# An antibody Fv against VPS28-1, swap by swap

The binder covers a mostly helical surface of Arabidopsis thaliana VPS28-1 (vacuolar protein sorting-associated protein 28 homolog 1). There, methionines and aromatic rings lie alongside charged and polar side chains, with neighbouring loops completing the site. None of these binders has been made or assayed, so every structure and outcome is a computed prediction.

Target sequence: MEVKLWNDKREREMYENFAELYAIIKATEKLEKAYIRDLISPSEYETECQKLIVHFKTLSASLKDMVPNIERFAETYKMDCSAAVYRLVTSGVPATVEHRAAASASTSSSASVVAECVQNFITSMDSLKLNMVAVDQVYPLLSDLSASLNKLSILPPDFEGKIKMKEWLLRLSKMGASDELTEQQARQLHFDLESSYNSFMAALPNAGN

Starting Fv: VH: QVQLVQSGAEVKKPGASVKVSCKASGYTFRRYGINWVRQAPGQGLEWMGWISAMEGATDYAQKVQGRVTMTADTSTSTAYMDLRSLRSDDTAVYYCARDRNNLPYYGMDVWGQGTTVTVSS VL: DIVMTQTPLSLSVTPGQPASISCKSSQSLLHSDGKTYLYWYLQKPGQPPQLLIYEVSNRFSGVPDRFSGSGSGTDFTLKISRVEAEDVGIYYCMQSIKLPLTFGQGTKVEIK

Here is the predicted structure of the unmutated complex.
């Protein structure tokens, strides 16, 4: 006797993630066009674009075996979403952040390091929103973030983000790999990441223009 | 034990339609795309189109656009190709072939045995 | 559409000797993801095609190591180091950088 559960939870999740990938690429294209046309403020654009980029990264990682290349996906489905593909795949940061990083790099040594820092901040915050709270899930994220912050020479050694992430890494190193952050710890880490991210953005030379 | 088994040979008159079936077994049908490729007698291979078994998206070769419909029934793990308004130059062996991925870019690793379609008056 | 051109179209080989088949595309097959979308198939007499080589140089499962693929950009080669009787058939290159997928004309390999 064989019982087939083809519409089980795993298969449904795969189909839903596939449909959501399509939706995120489309939504990003519309957002990019709205920004170019001055239909949305730079602040609103940045917030919404960051949400889309983070969700895209998690989703594309979960779908890597089925969709190894996002550009090919968009081409196959005739999405005509070249701005979205550039934003999500090539750039990895909102246009507003990209412009500020370029201005900072003209007064410092590397725009690519700034982009790396932004990616690591956003990945860490959104992974927590997706309930990734085990030490072996969180520690690599904060380690990558801390390393990228240390590469950026325009940040002082006592920059808030460097200090806070180092404190969290020490705390996590004393826990077991399968231990999970408590709800209170996860909320505090999320707050510390957001606070550090805002301070990071304010420390870039062209902030507020 | 991954295999694709196609329906039997067909003899048709010009103007008729043919529907070729391709039954998959030994793998998760929804994860892989299905291509259709034909080969006229003594000729090379010609791609006709692709269907995503995940959600049913298709892409058709321009030469058959408007005359072909590709479908996939996930409950029976069967892909179908319906070719309408047949002409004598549609005489060929028709193959279904699984792509190594859902999208049609990664190589066709499993092929059906082929279905001979003969169109003659 | 991308045109795939194979040379030679026919090849008669003494058993145990090497064979080489050229495939040229009308456009580069290198994608921005760093992969080159070039594939080789063998169609033995009376059989459907079978995948030999994927992405230029990777042998598909069960393919003997006497088959090797190479090339880049628009120029590709399939080599058989020692042709055996079971290698008789028609060899096709195929590109998948763009839809529609297109095949070369085929190269018929025969034993002398």
């Amino acid at each position: 006797m064989e019982v087939k559960l083809w519409n089980d939870k795993r298969e449904r999740e795969m189909y839903e993630n596939f449909a959501e990938l399509y939706a995120i690429i489309k939504a990003t294209e519309k957002l990019e066009k709205a920004y170019i046309r001055d239909l949305i403020s730079p602040s609103e654009y940045e917030t919404e674009c960051q949400k889309l980029i983070v969700h895209f990264k998690t989703l594309s990682a979960s779908l890597k075996d089925m969709v190894p290349n996002i550009e090919r996906f968009a081409e196959t489905y005739k999405m005509d979403c070249s701005a979205a593909v550039y934003r999500l795949v090539t750039s990895g940061v909102p246009a507003t952040v990209e412009h500020r990083a370029a201005a900072s790099a003209s007064t410092s040594s590397s725009a690519s390091v700034v982009a790396e820092c932004v990616q690591n901040f956003i990945t860490s915050m959104d992974s927590l929103k997706l309930n990734m709270v085990a030490v072996d899930q969180v520690y690599p994220l904060l380690s990558d973030l801390s390393a990228s912050l240390n590469k950026l020479s325009i940040l002082p050694p006592d920059f808030e983000g460097k200090i806070k992430m180092k404190e969290w890494l020490l705390r996590l190193s004393k826990m077991g790999a399968s231990d999970e952050l408590t709800e209170q710890q996860a909320r505090q880490l999320h707050f510390d990441l957001e606070s550090s991210y805002n301070s990071f953005m304010a420390a870039l030379p062209n902030a507020g223009n | 034990q991954v295999q694709l088994v196609q329906s039997g040979a067909e003899v048709k008159k010009p103007g008729a339609s043919v529907k070729v079936s391709c039954k998959a077994s030994g793998y998760t049908f929804r994860r892989y795309g299905i291509n259709w490729v034909r080969q006229a007698p003594g000729q090379g291979l010609e791609w006709m189109g692709w269907i995503s078994a995940m959600e049913g998206a298709t892409d058709y070769a321009q030469k058959v656009q408007g005359r072909v419909t590709m479908t996939a029934d996930t409950s029976t793990s069967t892909a179908y190709m319906d070719l309408r308004s047949l002409r004598s130059d549609d005489t060929a062996v028709y193959y279904c072939a699984r792509d190594r991925n859902n999208l049609p870019y990664y190589g066709m690793d499993v092929w059906g045995q082929g279905t001979t379609v003969t169109v003659s008056s | 559409d991308i045109v795939m051109t194979q040379t030679p179209l026919s090849l008669s080989v003494t058993p145990g000797q090497p064979a080489s088949i050229s495939c040229k595309s009308s456009q580069s097959l290198l994608h921005s993801d760093g992969k080159t979308y070039l594939y080789w198939y063998l169609q033995k007499p009376g059989q459907p095609p079978q995948l030999l080589i994927y992405e230029v140089s990777n042998r598909f499962s069960g393919v003997p190591d006497r088959f090797s693929g190479s090339g880049s950009g628009t120029d590709f080669t399939l080599k058989i180091s020692r042709v055996e009787a079971e290698d008789v058939g028609i060899y096709y290159c195929m590109q998948s950088i763009k839809l529609p997928l297109t095949f070369g004309q085929g190269t018929k390999v025969e034993i002398k």

Binder residues are marked HC (heavy chain) or LC (light chain), and unmarked residues belong to the target. Numbering runs sequentially along each chain and follows no antibody scheme. Each trial is compared with the parent, meaning the best design so far.

At the start, CDR-H1 and CDR-H2 lie against the target's M14, Y15, F18 and M66, and CDR-H2 also reaches T76, Y77 and K78. CDR-H3 spans the stretch from D65 to T76, while the light chain gathers around R72.

## The light-chain edge and the patch around M14

Is the pair LC H31D and LC D33R predicted to improve binding, or is it a liability? It is a serious liability, and the parent stays. In the parent's CDR-L1, LC H31 rests against R72, while LC D33 touches N69 and hydrogen-bonds to it. The variant cannot be placed reliably on the target, so its contacts are unknown. Rearranging the loop's charges may spoil its fit to this polar edge, but neither swap can be blamed alone.

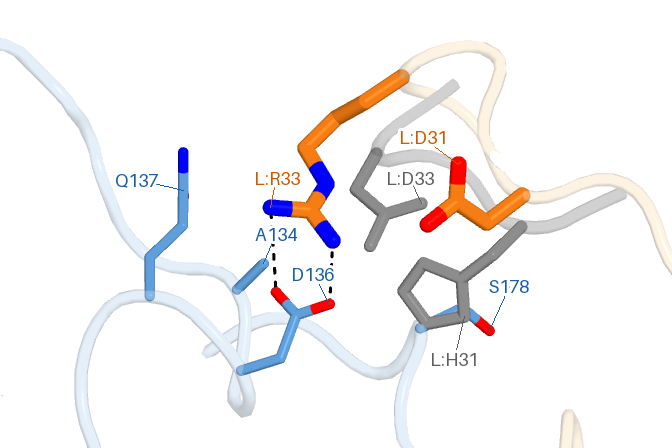
LC H31D and LC D33R near target A134, D136, Q137 and S178, with the old binder overlaid on the new pose, old side chains in gray, new ones in orange and target residues in blue. Dashes in these pictures mark polar contacts in a single prediction; only those that persist from model to model count as bonds in the text.

Does HC M54F count as a gain, a loss or neutral for predicted binding? Neutral, and the swap is not kept. This CDR-H2 methionine lies against M14, Y15, F18 and M66, and phenylalanine meets the same residues. Elsewhere, HC R30 gains a hydrogen bond to the backbone of L5, while HC R31 comes close to the similarly charged R10. The hydrophobic patch seems to accept a ring without rewarding it.

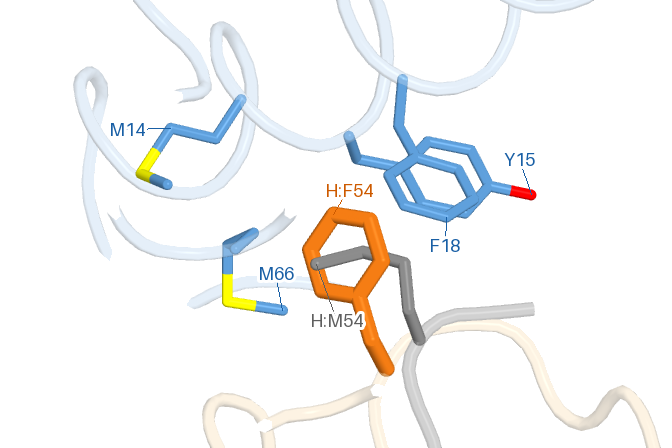
HC M54F with target M14, Y15, F18 and M66.

Which way does predicted affinity move with HC Y106H and LC H31D together? Steeply downward, so both swaps are dropped. In the parent, HC Y106 of CDR-H3 leans on P68, a common pairing of aromatic ring and proline, and LC H31 lies along R72. The variant has no dependable binding geometry. Disturbing both contacts could be responsible, though their effects cannot be separated.

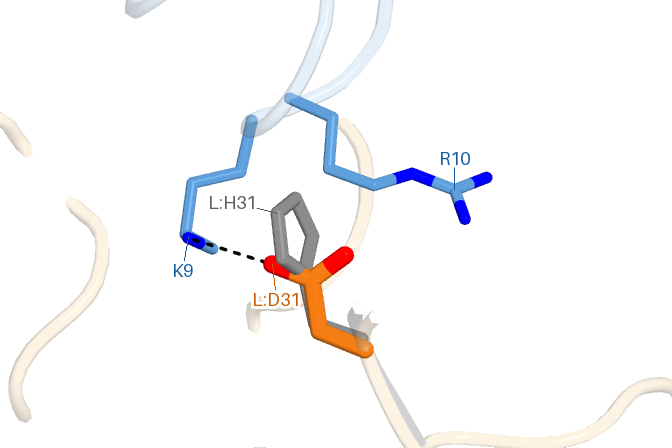
LC H31D near target K9 and R10, with the old binder overlaid on the new pose.

In what direction, if any, would HC R31N with LC H31D move modelled binding? Far downward, leaving the parent in place. HC R31 of CDR-H1 touches M14 in the parent, and the shorter asparagine may not reach it, but the variant's placement is too uncertain to tell. LC H31D is common to all these steep falls, which suggests that a negative charge cannot stand in for the ring beside R72. That remains a suspicion, because the swap always has a partner.

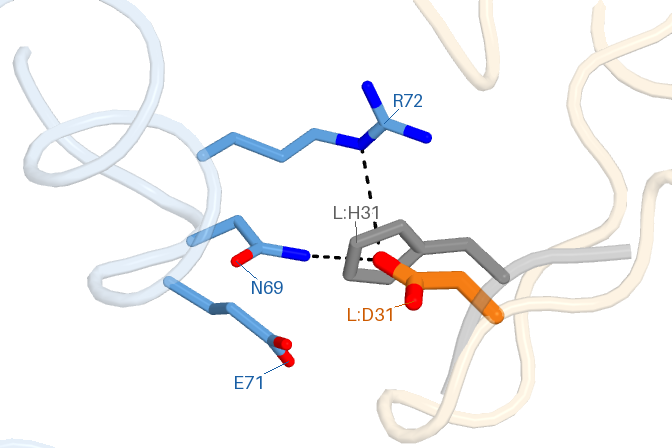
LC H31D with target N69, E71 and R72.

How does HC M54L rate as a change to predicted binding? Beneficial, most likely, and the variant becomes the parent. Leucine keeps methionine's contacts with M14, Y15 and F18 but gives up M66. Next door, HC E55 shifts from F18 to Y15, and HC L103 loses touch with R72. The contacts alone do not explain the gain. A compact, branched side chain may settle into this patch more easily than flexible methionine or bulkier phenylalanine.

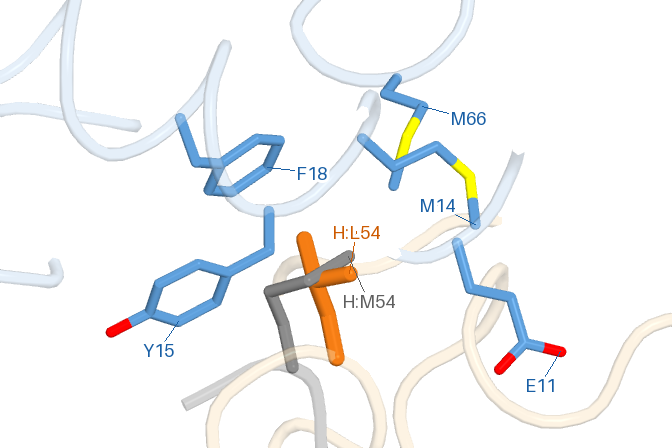
HC M54L with target E11, M14, Y15, F18 and M66.

## The surface around F18, M66 and Y77

For someone choosing a variant to order, is HC N102W expected to bind better or worse than the parent? Neither; it is about the same and is not carried forward. The CDR-H3 asparagine sits against F18 and M66. Tryptophan keeps both, reaches V67 and Y77, and hydrogen-bonds to Y77. Meanwhile, LC H31 loses its contacts with E71 and E75, and LC Y37 leaves R72. Those light-chain losses may cancel what the large ring adds.

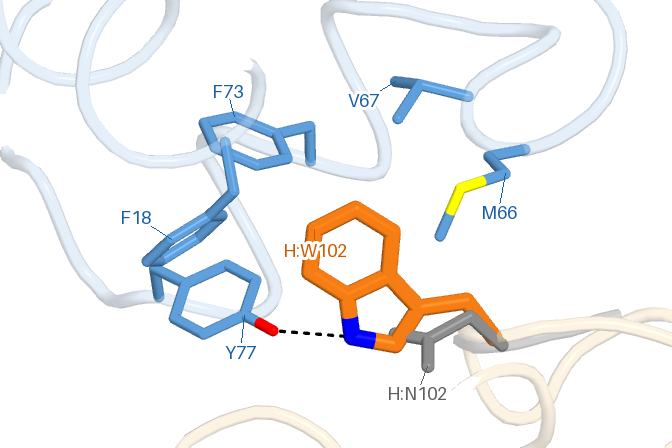
HC N102W with target F18, M66, V67, F73 and Y77.

Does HC N102E improve computed binding, or is it a liability? It is a liability, and the parent stands. Glutamate keeps asparagine's contact with F18 but loses M66. HC R31 also parts from M66, and LC S32 loses its hydrogen bond to E71. A likely cause is the cost of stripping water from a charged group beside hydrophobic side chains.

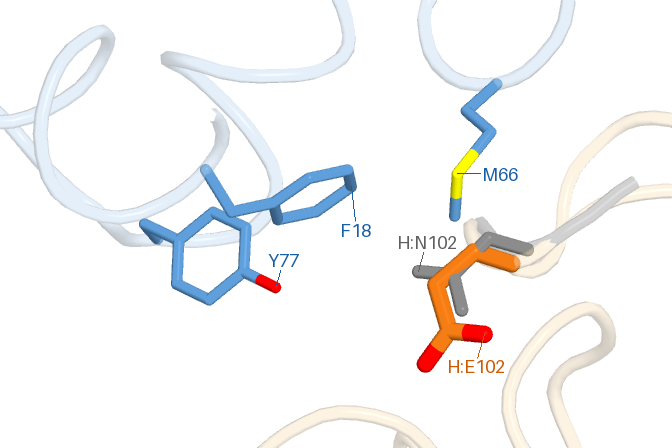
HC N102E with target F18, M66 and Y77.

Is HC E55W a predicted gain, a loss or neutral for binding? A loss, so glutamate stays. In CDR-H2, HC E55 touches Y15 and Y77 and hydrogen-bonds to the latter. Tryptophan makes these contacts too and spreads onto F18, A19 and Y22. However, the salt bridge from HC R30 to E11 disappears, and HC L54 comes away from M14. The bulky ring may win its extra surface by unseating useful neighbours.

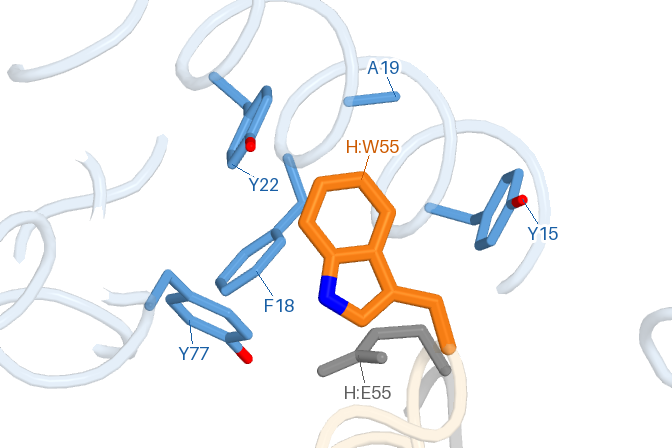
HC E55W with target Y15, F18, A19, Y22 and Y77.

Which direction does modelled affinity take with HC N102F? Upward, and the swap joins HC M54L in the parent. Phenylalanine meets F18 and M66 just as asparagine does, but offers them a nonpolar ring in place of a polar amide. HC L103 regains R72, although LC H31 loses its hydrogen bond to E75. The benefit probably comes from a better chemical match, without glutamate's charge or tryptophan's bulk.

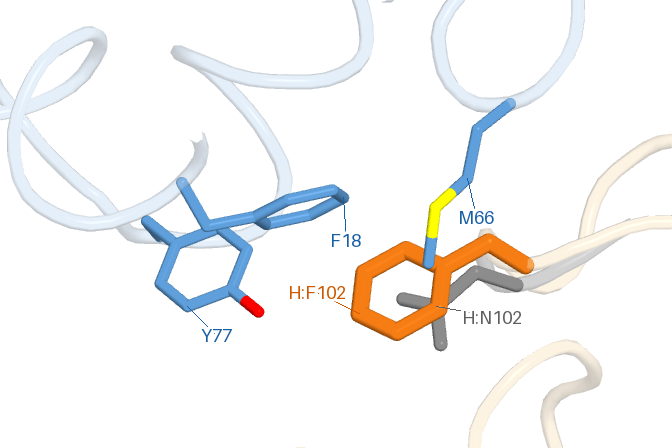
HC N102F with target F18, M66 and Y77.

## Along the helix from R72 to Y77

Where, if anywhere, would HC Y105W move predicted binding? Downward, and the swap is set aside. This CDR-H3 tyrosine lies against R72 and hydrogen-bonds to T76. Tryptophan does both, presses on E75 and T76, and adds a hydrogen bond to the backbone of R72. Around it, HC L103 loses R72, HC Y106 loses P68, and LC D33 loses its hydrogen bond to N69. The larger ring seems to disturb more than it contributes.

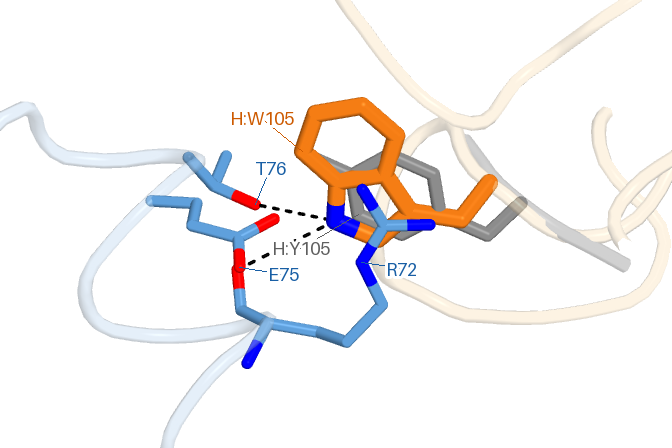
HC Y105W with target R72, E75 and T76.

How should HC A57Y be rated for expected binding? Slightly beneficial, most likely, and it is carried into the parent. Both alanine and tyrosine at this CDR-H2 position touch Y77, and no new partner appears. A ring may cover Y77 more fully than a methyl group can, which would fit a small gain.

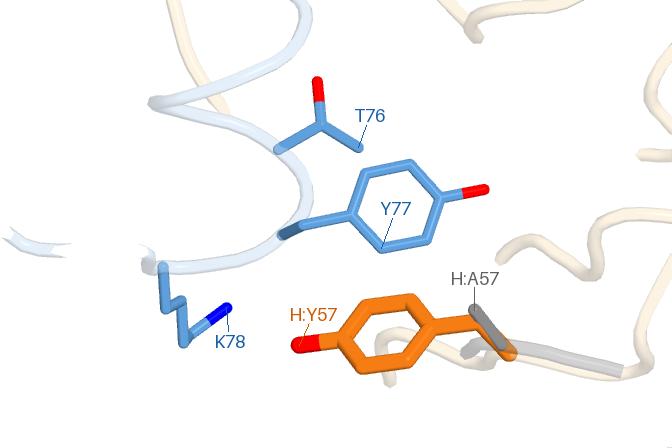
HC A57Y with target T76, Y77 and K78.

If you ordered the HC F102L variant, should you expect better or worse binding than the parent's? Neither; the prediction is about the same, and phenylalanine is retained. In this parent, HC F102 touches F18, M66 and Y77. Leucine keeps only F18, while the adjacent HC L103 picks up Y77 and lets go of R72. Taken with the other swaps here, this suggests that moderate size and hydrophobicity matter more than aromaticity.

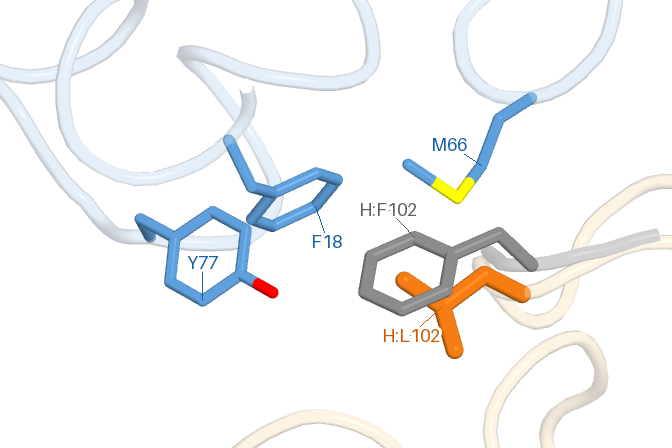
HC F102L with target F18, M66 and Y77.

## The flanks of the site

Does LC K98Y help modelled binding, or does it hurt? Neither; it is neutral, and the parent is unchanged. Lysine at this CDR-L3 position only grazes R72, and so does tyrosine. LC H31 gains hydrogen bonds to R72 and E75, while contacts are lost elsewhere, including that of LC Y37 with R72. The position is probably too peripheral for this swap to matter.

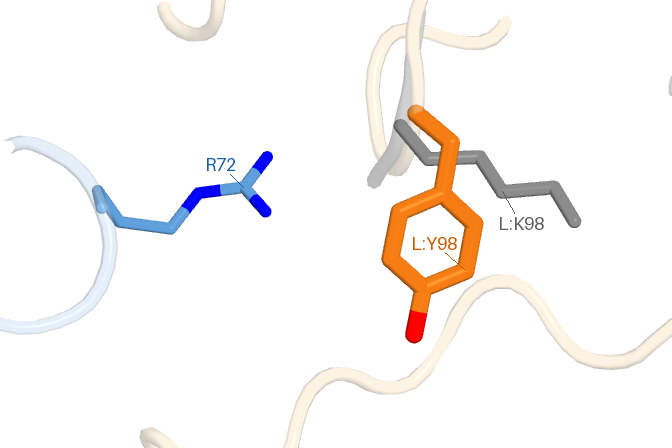
LC K98Y with target R72.

Which way does computed affinity go with HC R31I? Downward, so arginine stays. In the parent, HC R31 lies against M14 and M66 and hydrogen-bonds to the backbone of D65. Isoleucine reaches only M14, and although HC L54 picks up M66, HC R30 no longer rests against E11. Arginine seems to suit this spot because its long stem can lie on the methionines while its polar tip reaches the backbone.

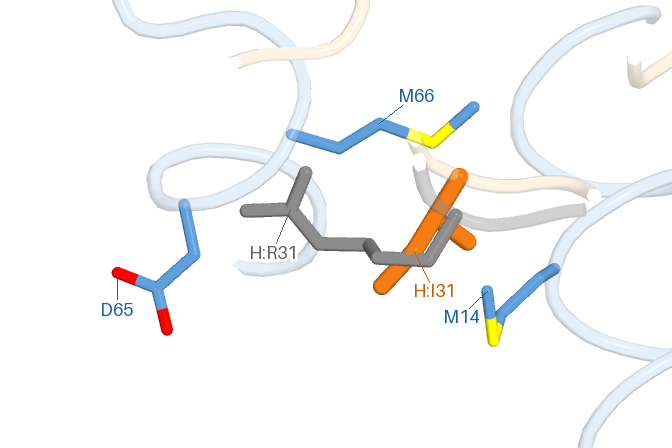
HC R31I with target M14, D65 and M66.

## The whole interface

The best design of the series carries HC M54L, HC A57Y and HC N102F, with the light chain unchanged. It is predicted to bind far better than the start, and its interface is modelled with confidence.

Final Fv: VH: QVQLVQSGAEVKKPGASVKVSCKASGYTFRRYGINWVRQAPGQGLEWMGWISALEGYTDYAQKVQGRVTMTADTSTSTAYMDLRSLRSDDTAVYYCARDRNFLPYYGMDVWGQGTTVTVSS VL: DIVMTQTPLSLSVTPGQPASISCKSSQSLLHSDGKTYLYWYLQKPGQPPQLLIYEVSNRFSGVPDRFSGSGSGTDFTLKISRVEAEDVGIYYCMQSIKLPLTFGQGTKVEIK

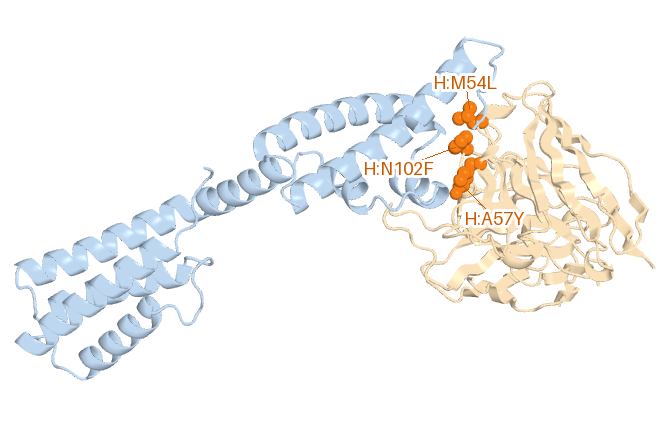
The final complex, with the target in pale blue, the binder in pale orange and the side chains that differ from the start as orange spheres.

The predictions favor medium-sized hydrophobic side chains around the target's F18: leucine at HC 54, and phenylalanine or leucine at HC 102. Tyrosine at HC 57 adds a little against Y77. Around this core, they favor keeping residues that combine surface contact with a hydrogen bond, namely HC R31, HC E55 and HC Y105.

The modelled interface also rests on salt bridges from HC R30 to E11 and from HC D59 to K78, and on HC L103 lying across R72, F73 and T76. The light chain holds R72 with the rings of LC H31 and LC Y37 and the backbones of LC S96 and LC I97. No trial isolates these contributions.

The predictions argue against glutamate at HC 102, isoleucine at HC 31, tryptophan at HC 55 or HC 105, and the combinations containing LC H31D. Overall, they favor a side chain that matches its own patch and leaves room for its neighbours over one that simply touches more of the target.